# Stepwise redesign of a minibinder against a clostridial ferritin-like protein

The target, a ferritin-like domain-containing protein from Clostridia, was represented by this sequence: MDEKQVVQTLSWFYSLELGQVDLYNAQSHQVEDIYLKKALQRIAVIEQQHVDNMAAEIKKRGYNPSPVGDILGPFIARITGSVVGYAGPIAILRTDIAVEEKAMRDYKDFILKSGHDEHLFDLLWSNLLDEDFHTAWFANKLRELEKNQGKLHPGFVRH

The starting binder had 71 residues: MEEEREEEAFRRFLEKFEKRKRARKKLMKKLRKYLKKARKARKAGDGEGVKKALRKILEIFDEFSKEFRDE

Predicted complex (target, then binder):
């Protein structure tokens, strides 16, 4: 990738990460489960760090960080079939898993195209590892809630 | 009582996060090893060597991710 392509891709991730901050903060205000609320707030803080790191890298390269558009809104509408408000913690977690898995795929693709650059490697892998943790945590919480809804109390969840 | 249960659950989230963060440091050291191999291969004009090193990096990540989710 040339320098212009790198900056364009960084700007795209800047917009993606901003969307994640907004999504998780909005969800945290809607959920009643205090554990899920606190986790979403903490994860939103981590996504804000990703935003700040992307902005810093864009500036370092001589450009101004600027959102390229709403990346997550159309994506979420496609996977849910509508632009919906709060629908319950299970629906929230399914949306969050899909968003995190999208972010992971996009980070892996960028790494394969530019992973030989040591500075980009550190930035991209650090962010990818955070998305992996978020995905795993959301998936585990979802499995817990689905088993409570279906058959078993939380202490005895099968995998 | 409910407040204490939720606080304990959130502390377990933070503990799991910190444990994973420590494991990530060791992982990043391992990944940097293969990054160095990719850089050497690029300097030598060895395109297959670059691809091989980057694919290995993704394999290492996939194993790390699987272990975490199996916990």
């Amino acid at each position: 990738m040339d320098e212009k392509q790198v900056v364009q891709t960084l700007s795209w991730f800047y917009s993606l990460e901003l969307g994640q901050v907004d999504l998780y903060n909005a969800q945290s205000h809607q959920v009643e489960d205090i554990y899920l609320k606190k986790a979403l707030q903490r994860i939103a803080v981590i996504e804000q760090q990703h935003v700040d790191n992307m902005a810093a890298e864009i500036k370092k390269r001589g450009y101004n960080p600027s959102p390229v558009g709403d990346i997550l809104g159309p994506f979420i509408a496609r996977i849910t079939g509508s632009v919906v408000g709060y629908a319950g913690p299970i629906a929230i977690l399914r949306t969050d898993i899909a968003v995190e898995e999208k972010a992971m795929r996009d980070y892996k693709d960028f790494i394969l195209k530019s992973g030989h650059d040591e500075h980009l490697f550190d930035l991209l892998w650090s962010n990818l590892l955070d998305e992996d943790f978020h995905t795993a945590w959301f998936a585990n919480k979802l499995r817990e809630l689905e088993k409570n809804q279906g058959k078993l109390h939380p202490g005895f969840v099968r995998h | 009582m409910e407040e204490e249960r939720e606080e304990e659950a959130f502390r377990r989230f933070l503990e799991k996060f910190e444990k994973r963060k420590r494991a990530r440091k060791k992982l990043m050291k391992k990944l940097r090893k293969y990054l160095k191999k990719a850089r050497k291969a690029r300097k030598a004009g060895d395109g297959e060597g670059v691809k091989k090193a980057l694919r290995k990096i993704l394999e290492i990540f996939d194993e790390f991710s699987k272990e975490f989710r199996d916990e």

The site was largely helical. It ran from the target's Y35 and R42, past F133 and W137, across a hydrophobic stretch formed by F121, W125 and L129, to a loop bearing H116. Charged target residues, including K108, D122, D130 and D132, lay along it, and the binder met it with two helices. All structures and binding outcomes here are predictions, with no experimental measurements behind them.

## 1. R69D

Assuming the binder acquired R69D, in its second helix, the complex was predicted to be less stable. The arginine had formed a salt bridge with the target's D132 and rested against T135 and A136, whereas aspartate only grazed A136. The binder's A9 also lost its backbone hydrogen bond to the target's Y35. Shortening the side chain and reversing its charge near an acidic residue probably both contributed. The starting design remained the running best.

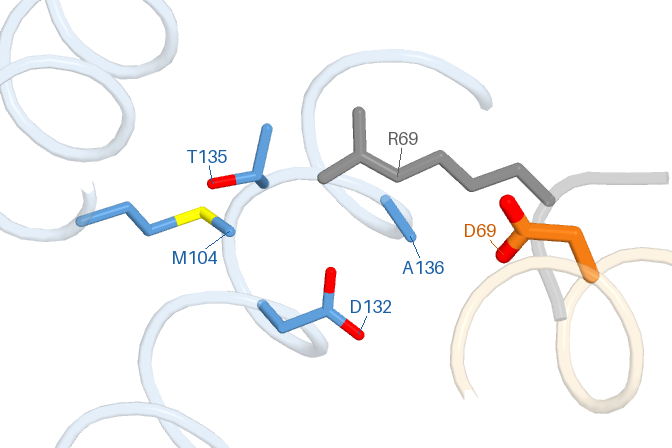
R69D near the target's D132, T135 and A136, with the old side chain gray, the new one orange and target residues blue. These views use one predicted model apiece and draw its polar contacts as dashes; the description keeps to bonds found in a majority of the models.

## 2. I57W

The predicted effect of I57W on binding was negative. Isoleucine, on the second helix, had lain against the target's F121 and W125; tryptophan met I111 and W125 instead. The binder shifted, and its distant A9 and F10 lost contacts with the target's Y35. The indole ring may have been too bulky to fit without displacing the helices, and it was discarded.

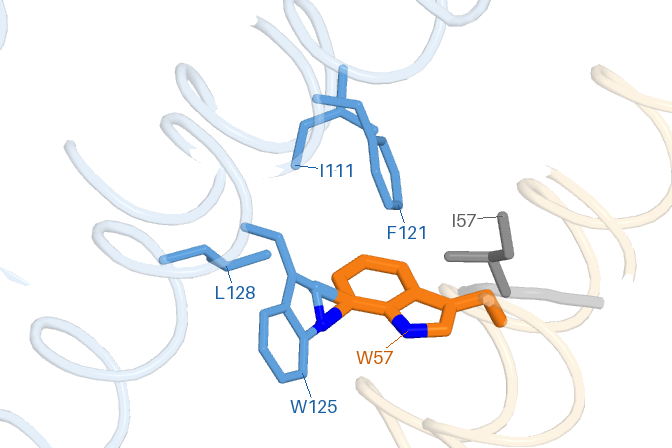
I57W with the target's I111, F121, W125 and L128.

## 3. I57Q

The I57Q variant was predicted to bind far more tightly than the running best, and took its place. Glutamine kept the contact with the target's W125 but left F121. Elsewhere, the binder's R32 gained contact with the target's F121 and its R39 with E118, while its F10 left the target's K38. A flexible, polar side chain may have let the neighbours settle better, although these contacts hardly explained so large a gain.

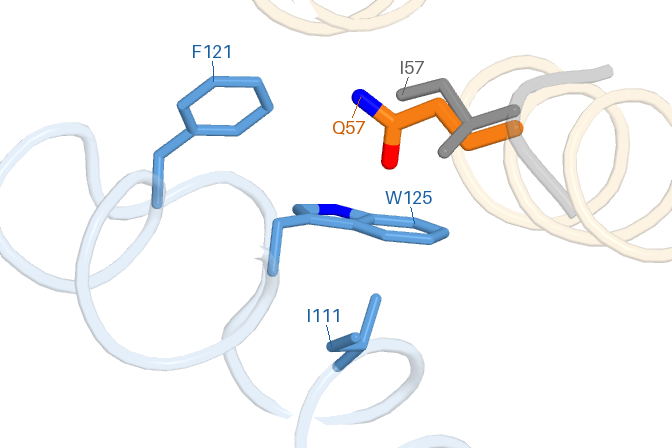
I57Q with the target's I111, F121 and W125.

## 4. R39N

With R39N in the binder's first helix, predicted affinity held steady. Arginine's salt bridge to the target's E118 gave way to hydrogen bonds from asparagine to E118 and the backbone of H116. These neutral polar contacts apparently compensated for the lost charge pair, but offered no advantage, and arginine stayed.

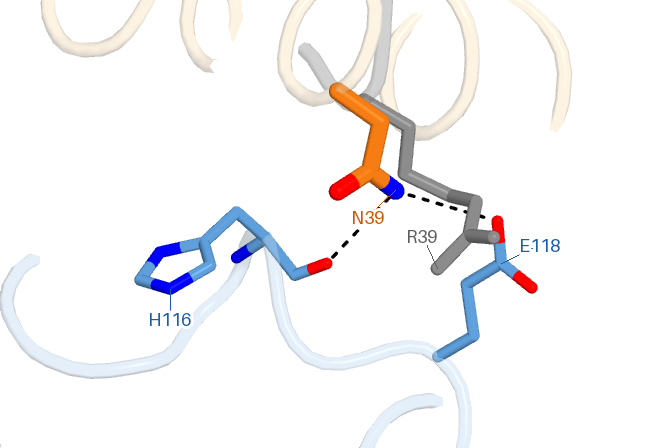
R39N beside the target's H116 and E118.

## 5. F13Y

Given F13Y, the complex was expected to be about as stable as before. Both rings, projecting from the first helix, packed against the target's F133 and W137. The added hydroxyl gained no evident partner, suggesting that the ring did the work. Phenylalanine was retained.

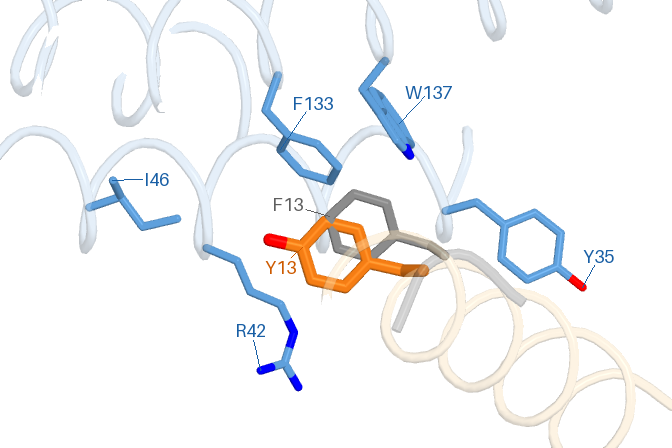
F13Y among the target's Y35, R42, I46, F133 and W137.

## 6. Q57V

The computed effect of Q57V on binding was negative, so glutamine remained. Valine kept the contact with the target's W125 and restored that with F121. However, the binder's L27 moved from the target's L129 to W125, and its M28 lost both F121 and L129. Like the original isoleucine, valine is hydrophobic and branched near the backbone, a combination that perhaps suited the surrounding packing less well.

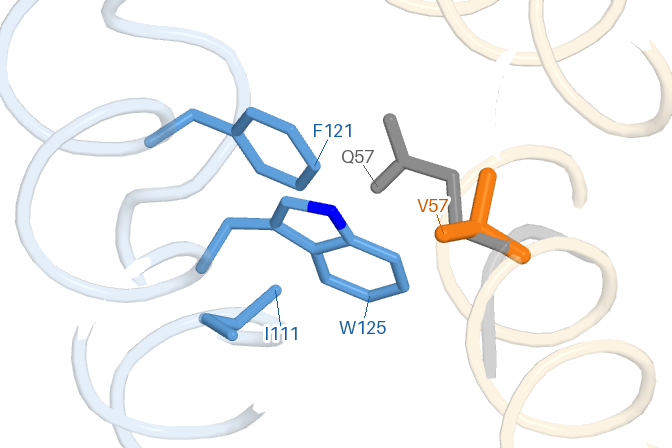
Q57V with the target's I111, F121 and W125.

## 7. R12Y

The R12Y variant bound more tightly than the running best in the prediction, and was carried forward. Arginine, on the first helix, had made no lasting contact, whereas tyrosine packed against the target's Y35. The binder's E8 also gained a hydrogen bond to that residue, while its A9 and F13 reached the target's K38 and I46, respectively. Pairing the aromatic rings plausibly secured this end of the interface.

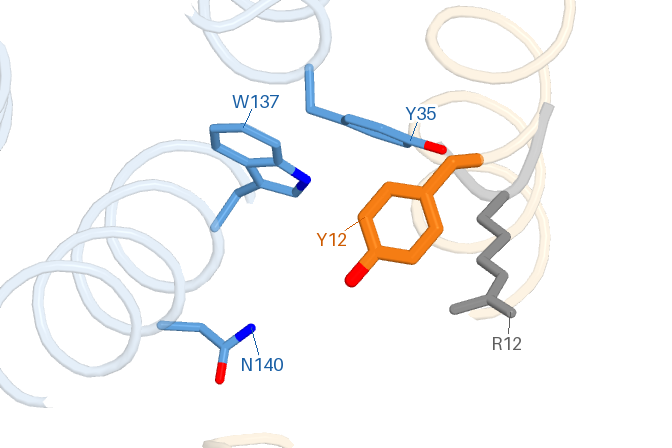
R12Y near the target's Y35, W137 and N140, with the earlier binder superimposed on the new pose.

## 8. R42Y

When the binder's first helix was modified by R42Y, its predicted affinity held steady. Arginine had both packed against the target's H116 and hydrogen-bonded to it; tyrosine preserved only the packing. Either the bond contributed little or the ring made up for it. The replacement was not kept.

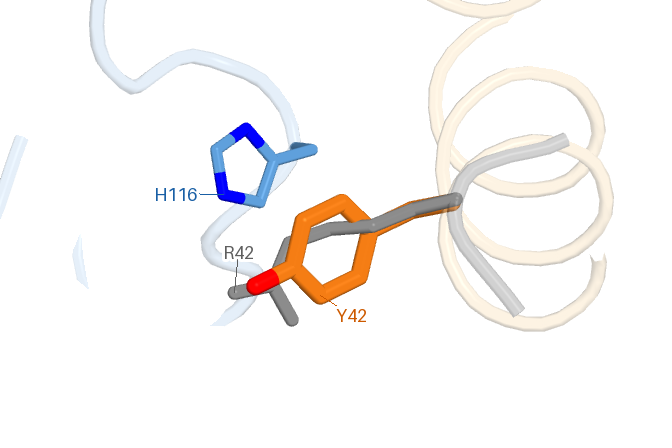
R42Y beside the target's H116.

## 9. L58F

With L58F in the second helix, the modelled complex was about as stable as before. Phenylalanine retained leucine's contacts with the target's K108, L112 and W125 and added I111. The patch seemed to accommodate a larger hydrophobic group without rewarding it, and leucine stayed.

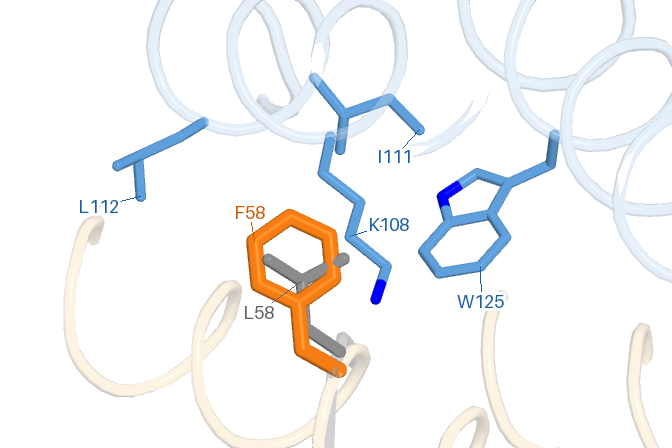
L58F among the target's K108, I111, L112 and W125.

## 10. R20Y

The predicted effect of R20Y on binding was positive, and this variant became the running best. In the preceding design, this first-helix arginine had formed a salt bridge with the target's D132 and touched F133. Tyrosine packed against the target's L129, D132 and F133, and hydrogen-bonded to D132 and the backbone of L129.

Nearby, the binder's F68 gained contact with the target's A136, and its R69 a hydrogen bond to the backbone of D132, although the binder's R24 and R39 lost some contacts. A ring bearing a hydroxyl probably suited this spot because it could serve hydrophobic and polar partners at once.

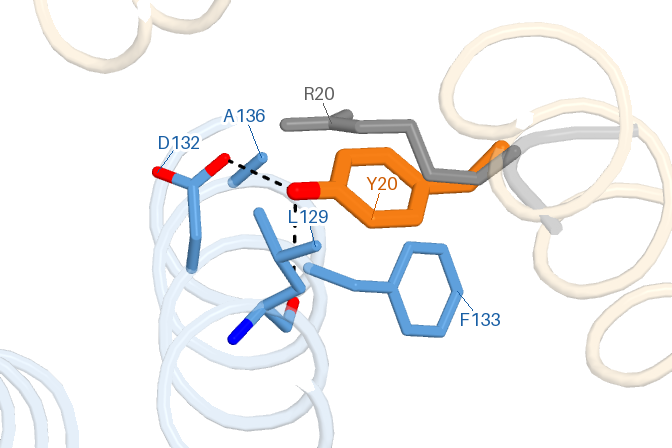
R20Y with the target's L129, D132, F133 and A136.

## 11. M28I

The M28I variant was predicted to bind about as tightly as the running best, and was set aside. Methionine, midway along the first helix, had reached the target's F121, W125 and L129, while the shorter isoleucine touched only L129. Its contacts with the aromatic pair therefore appeared dispensable.

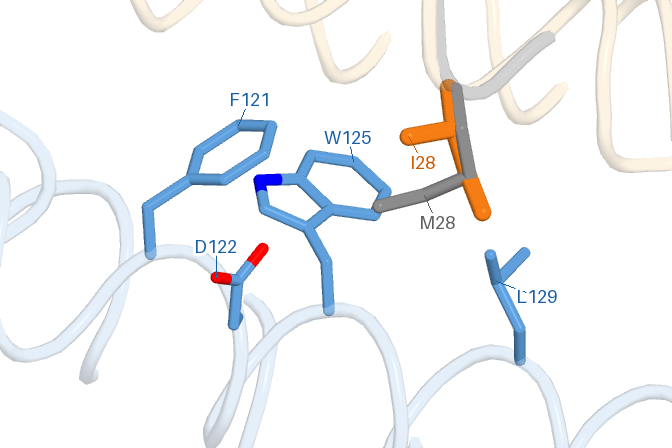
M28I facing the target's F121, D122, W125 and L129.

## 12. K51L

On introduction of K51L into the second helix, computed affinity was essentially unchanged. Lysine had no persistent partner, and leucine merely brushed the target's L112. The position was probably too peripheral for added hydrophobicity to matter, and lysine remained.

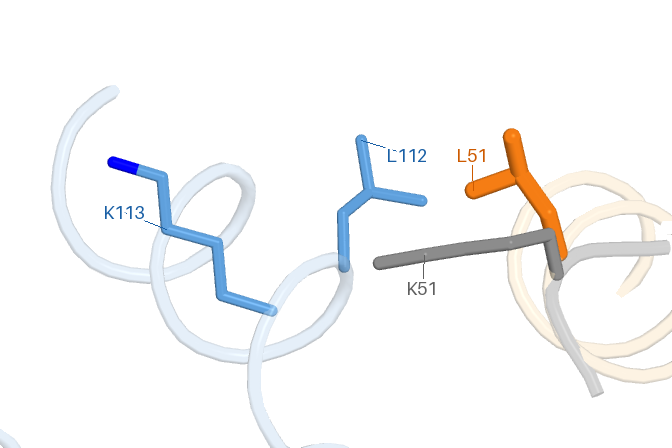
K51L near the target's L112 and K113.

## 13. M28S

Assuming the binder acquired M28S, the complex was expected to remain about as stable. Serine kept none of methionine's contacts with the target's F121, W125 and L129. Other contacts were redistributed: the binder's Y12 gained the target's W137, for example, while its F13 and F17 lost I46. Together with M28I, this suggested that position 28 contributed little despite facing a hydrophobic surface. Methionine was left in place.

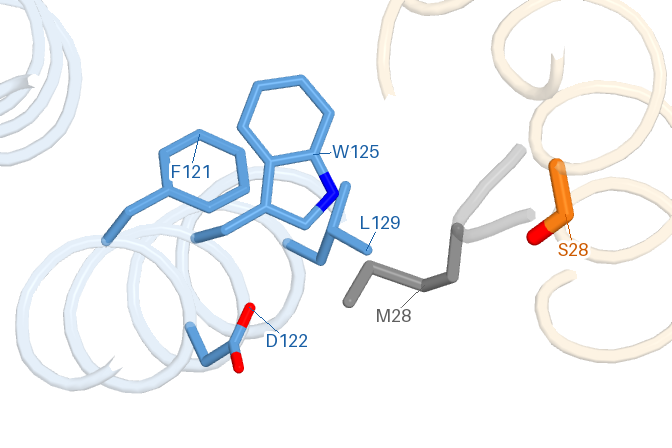
M28S facing the target's F121, D122, W125 and L129.

## 14. R39L

The modelled effect of R39L on binding was neutral, and it was not adopted. Leucine lay against the target's H116 and E118 but could not reproduce arginine's salt bridge to E118. The binder's L35 and R42 also lost interactions with that histidine. Since asparagine had fared similarly, the salt bridge appeared unnecessary.

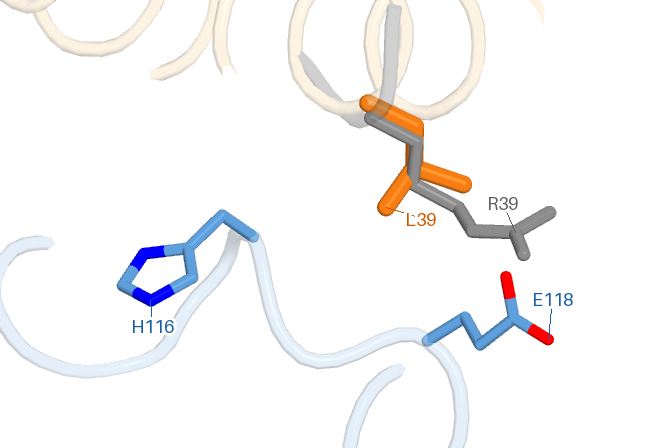
R39L beside the target's H116 and E118.

## 15. F10Q

The F10Q variant was computed to bind about as tightly as the running best, which was retained. By this step, the first-helix phenylalanine rested against the target's R42, and glutamine did the same. That contact apparently required no aromatic ring.

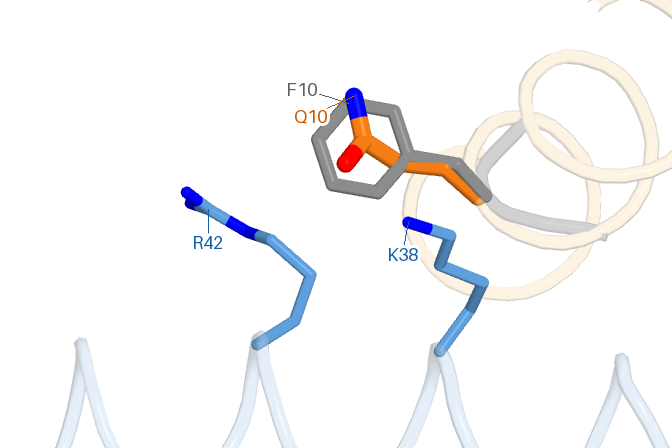
F10Q near the target's K38 and R42.

## 16. F17N

With F17N in the first helix, predicted affinity again held steady. Asparagine preserved phenylalanine's contact with the target's F133 but lost I46, and the binder's L14 parted from the target's R42. The contacts did not explain why these losses were tolerated. Phenylalanine was kept.

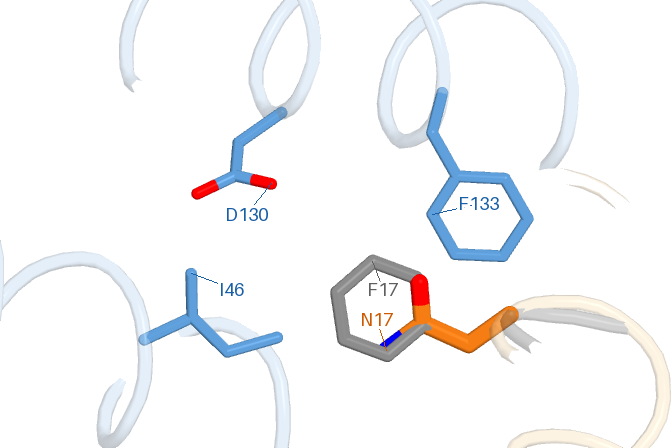
F17N with the target's I46, D130 and F133.

## 17. E8L

Given E8L, near the start of the first helix, the complex was predicted to be about as stable as before. Glutamate's hydrogen bond to the target's Y35 gave way to a glancing contact from leucine, suggesting that this edge interaction was worth little. Glutamate stayed.

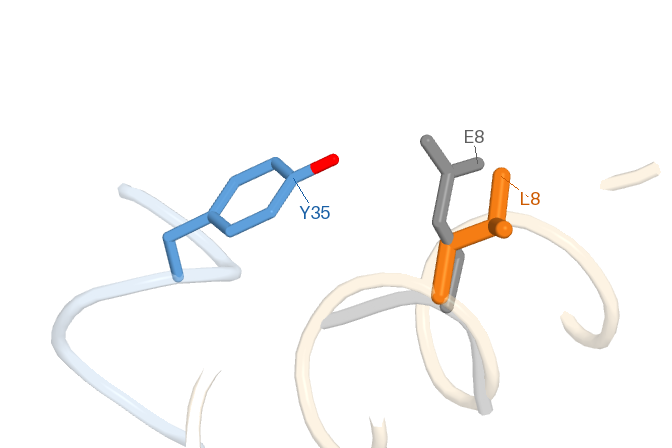
E8L beside the target's Y35.

## The resulting design and the demands of the site

The best design overall combined I57Q, R12Y and R20Y, and was predicted to bind far more tightly than the starting binder, with a confidently modelled interface.

Its sequence was: MEEEREEEAFRYFLEKFEKYKRARKKLMKKLRKYLKKARKARKAGDGEGVKKALRKQLEIFDEFSKEFRDE

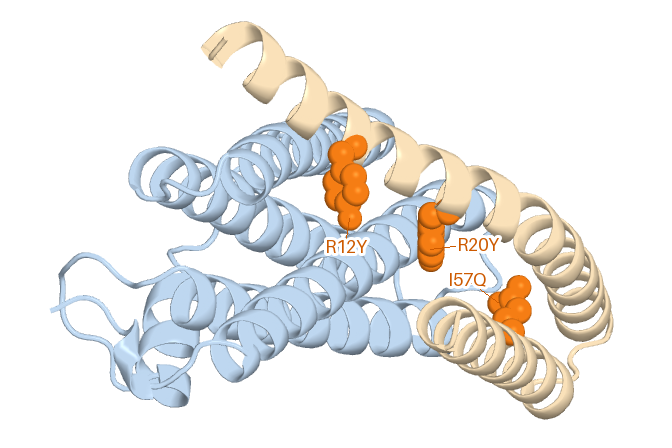
The whole final complex, with the target pale blue, the binder pale orange and side chains differing from the start as orange spheres.

In this model, the binder's F13 lay against the target's I46, F133 and W137, and its L31, L58 and F61 gathered around the target's W125. Position 13 accepted either aromatic residue tried, and position 58 either leucine or phenylalanine. The binder's L31 and F61 were never varied, nor were its R24, R32 and D62, which paired with the target's D130, D122 and K108, so their importance could only be inferred from their contacts.

Binder positions 8, 10, 17, 28, 39, 42 and 51 tolerated individual replacements without predicted benefit, so an added contact or a more hydrophobic side chain was not enough in itself.

The predictions favored a hydrophobic centre supported by specific choices on the binder: tyrosine at 12 against the target's Y35, tyrosine at 20 for combined packing and hydrogen bonding around the target's L129 and D132, glutamine at 57 beside the target's W125, and arginine at 69 opposite the target's D132. They argued against an acidic residue at 69 and against bulky or branched hydrophobic residues at 57.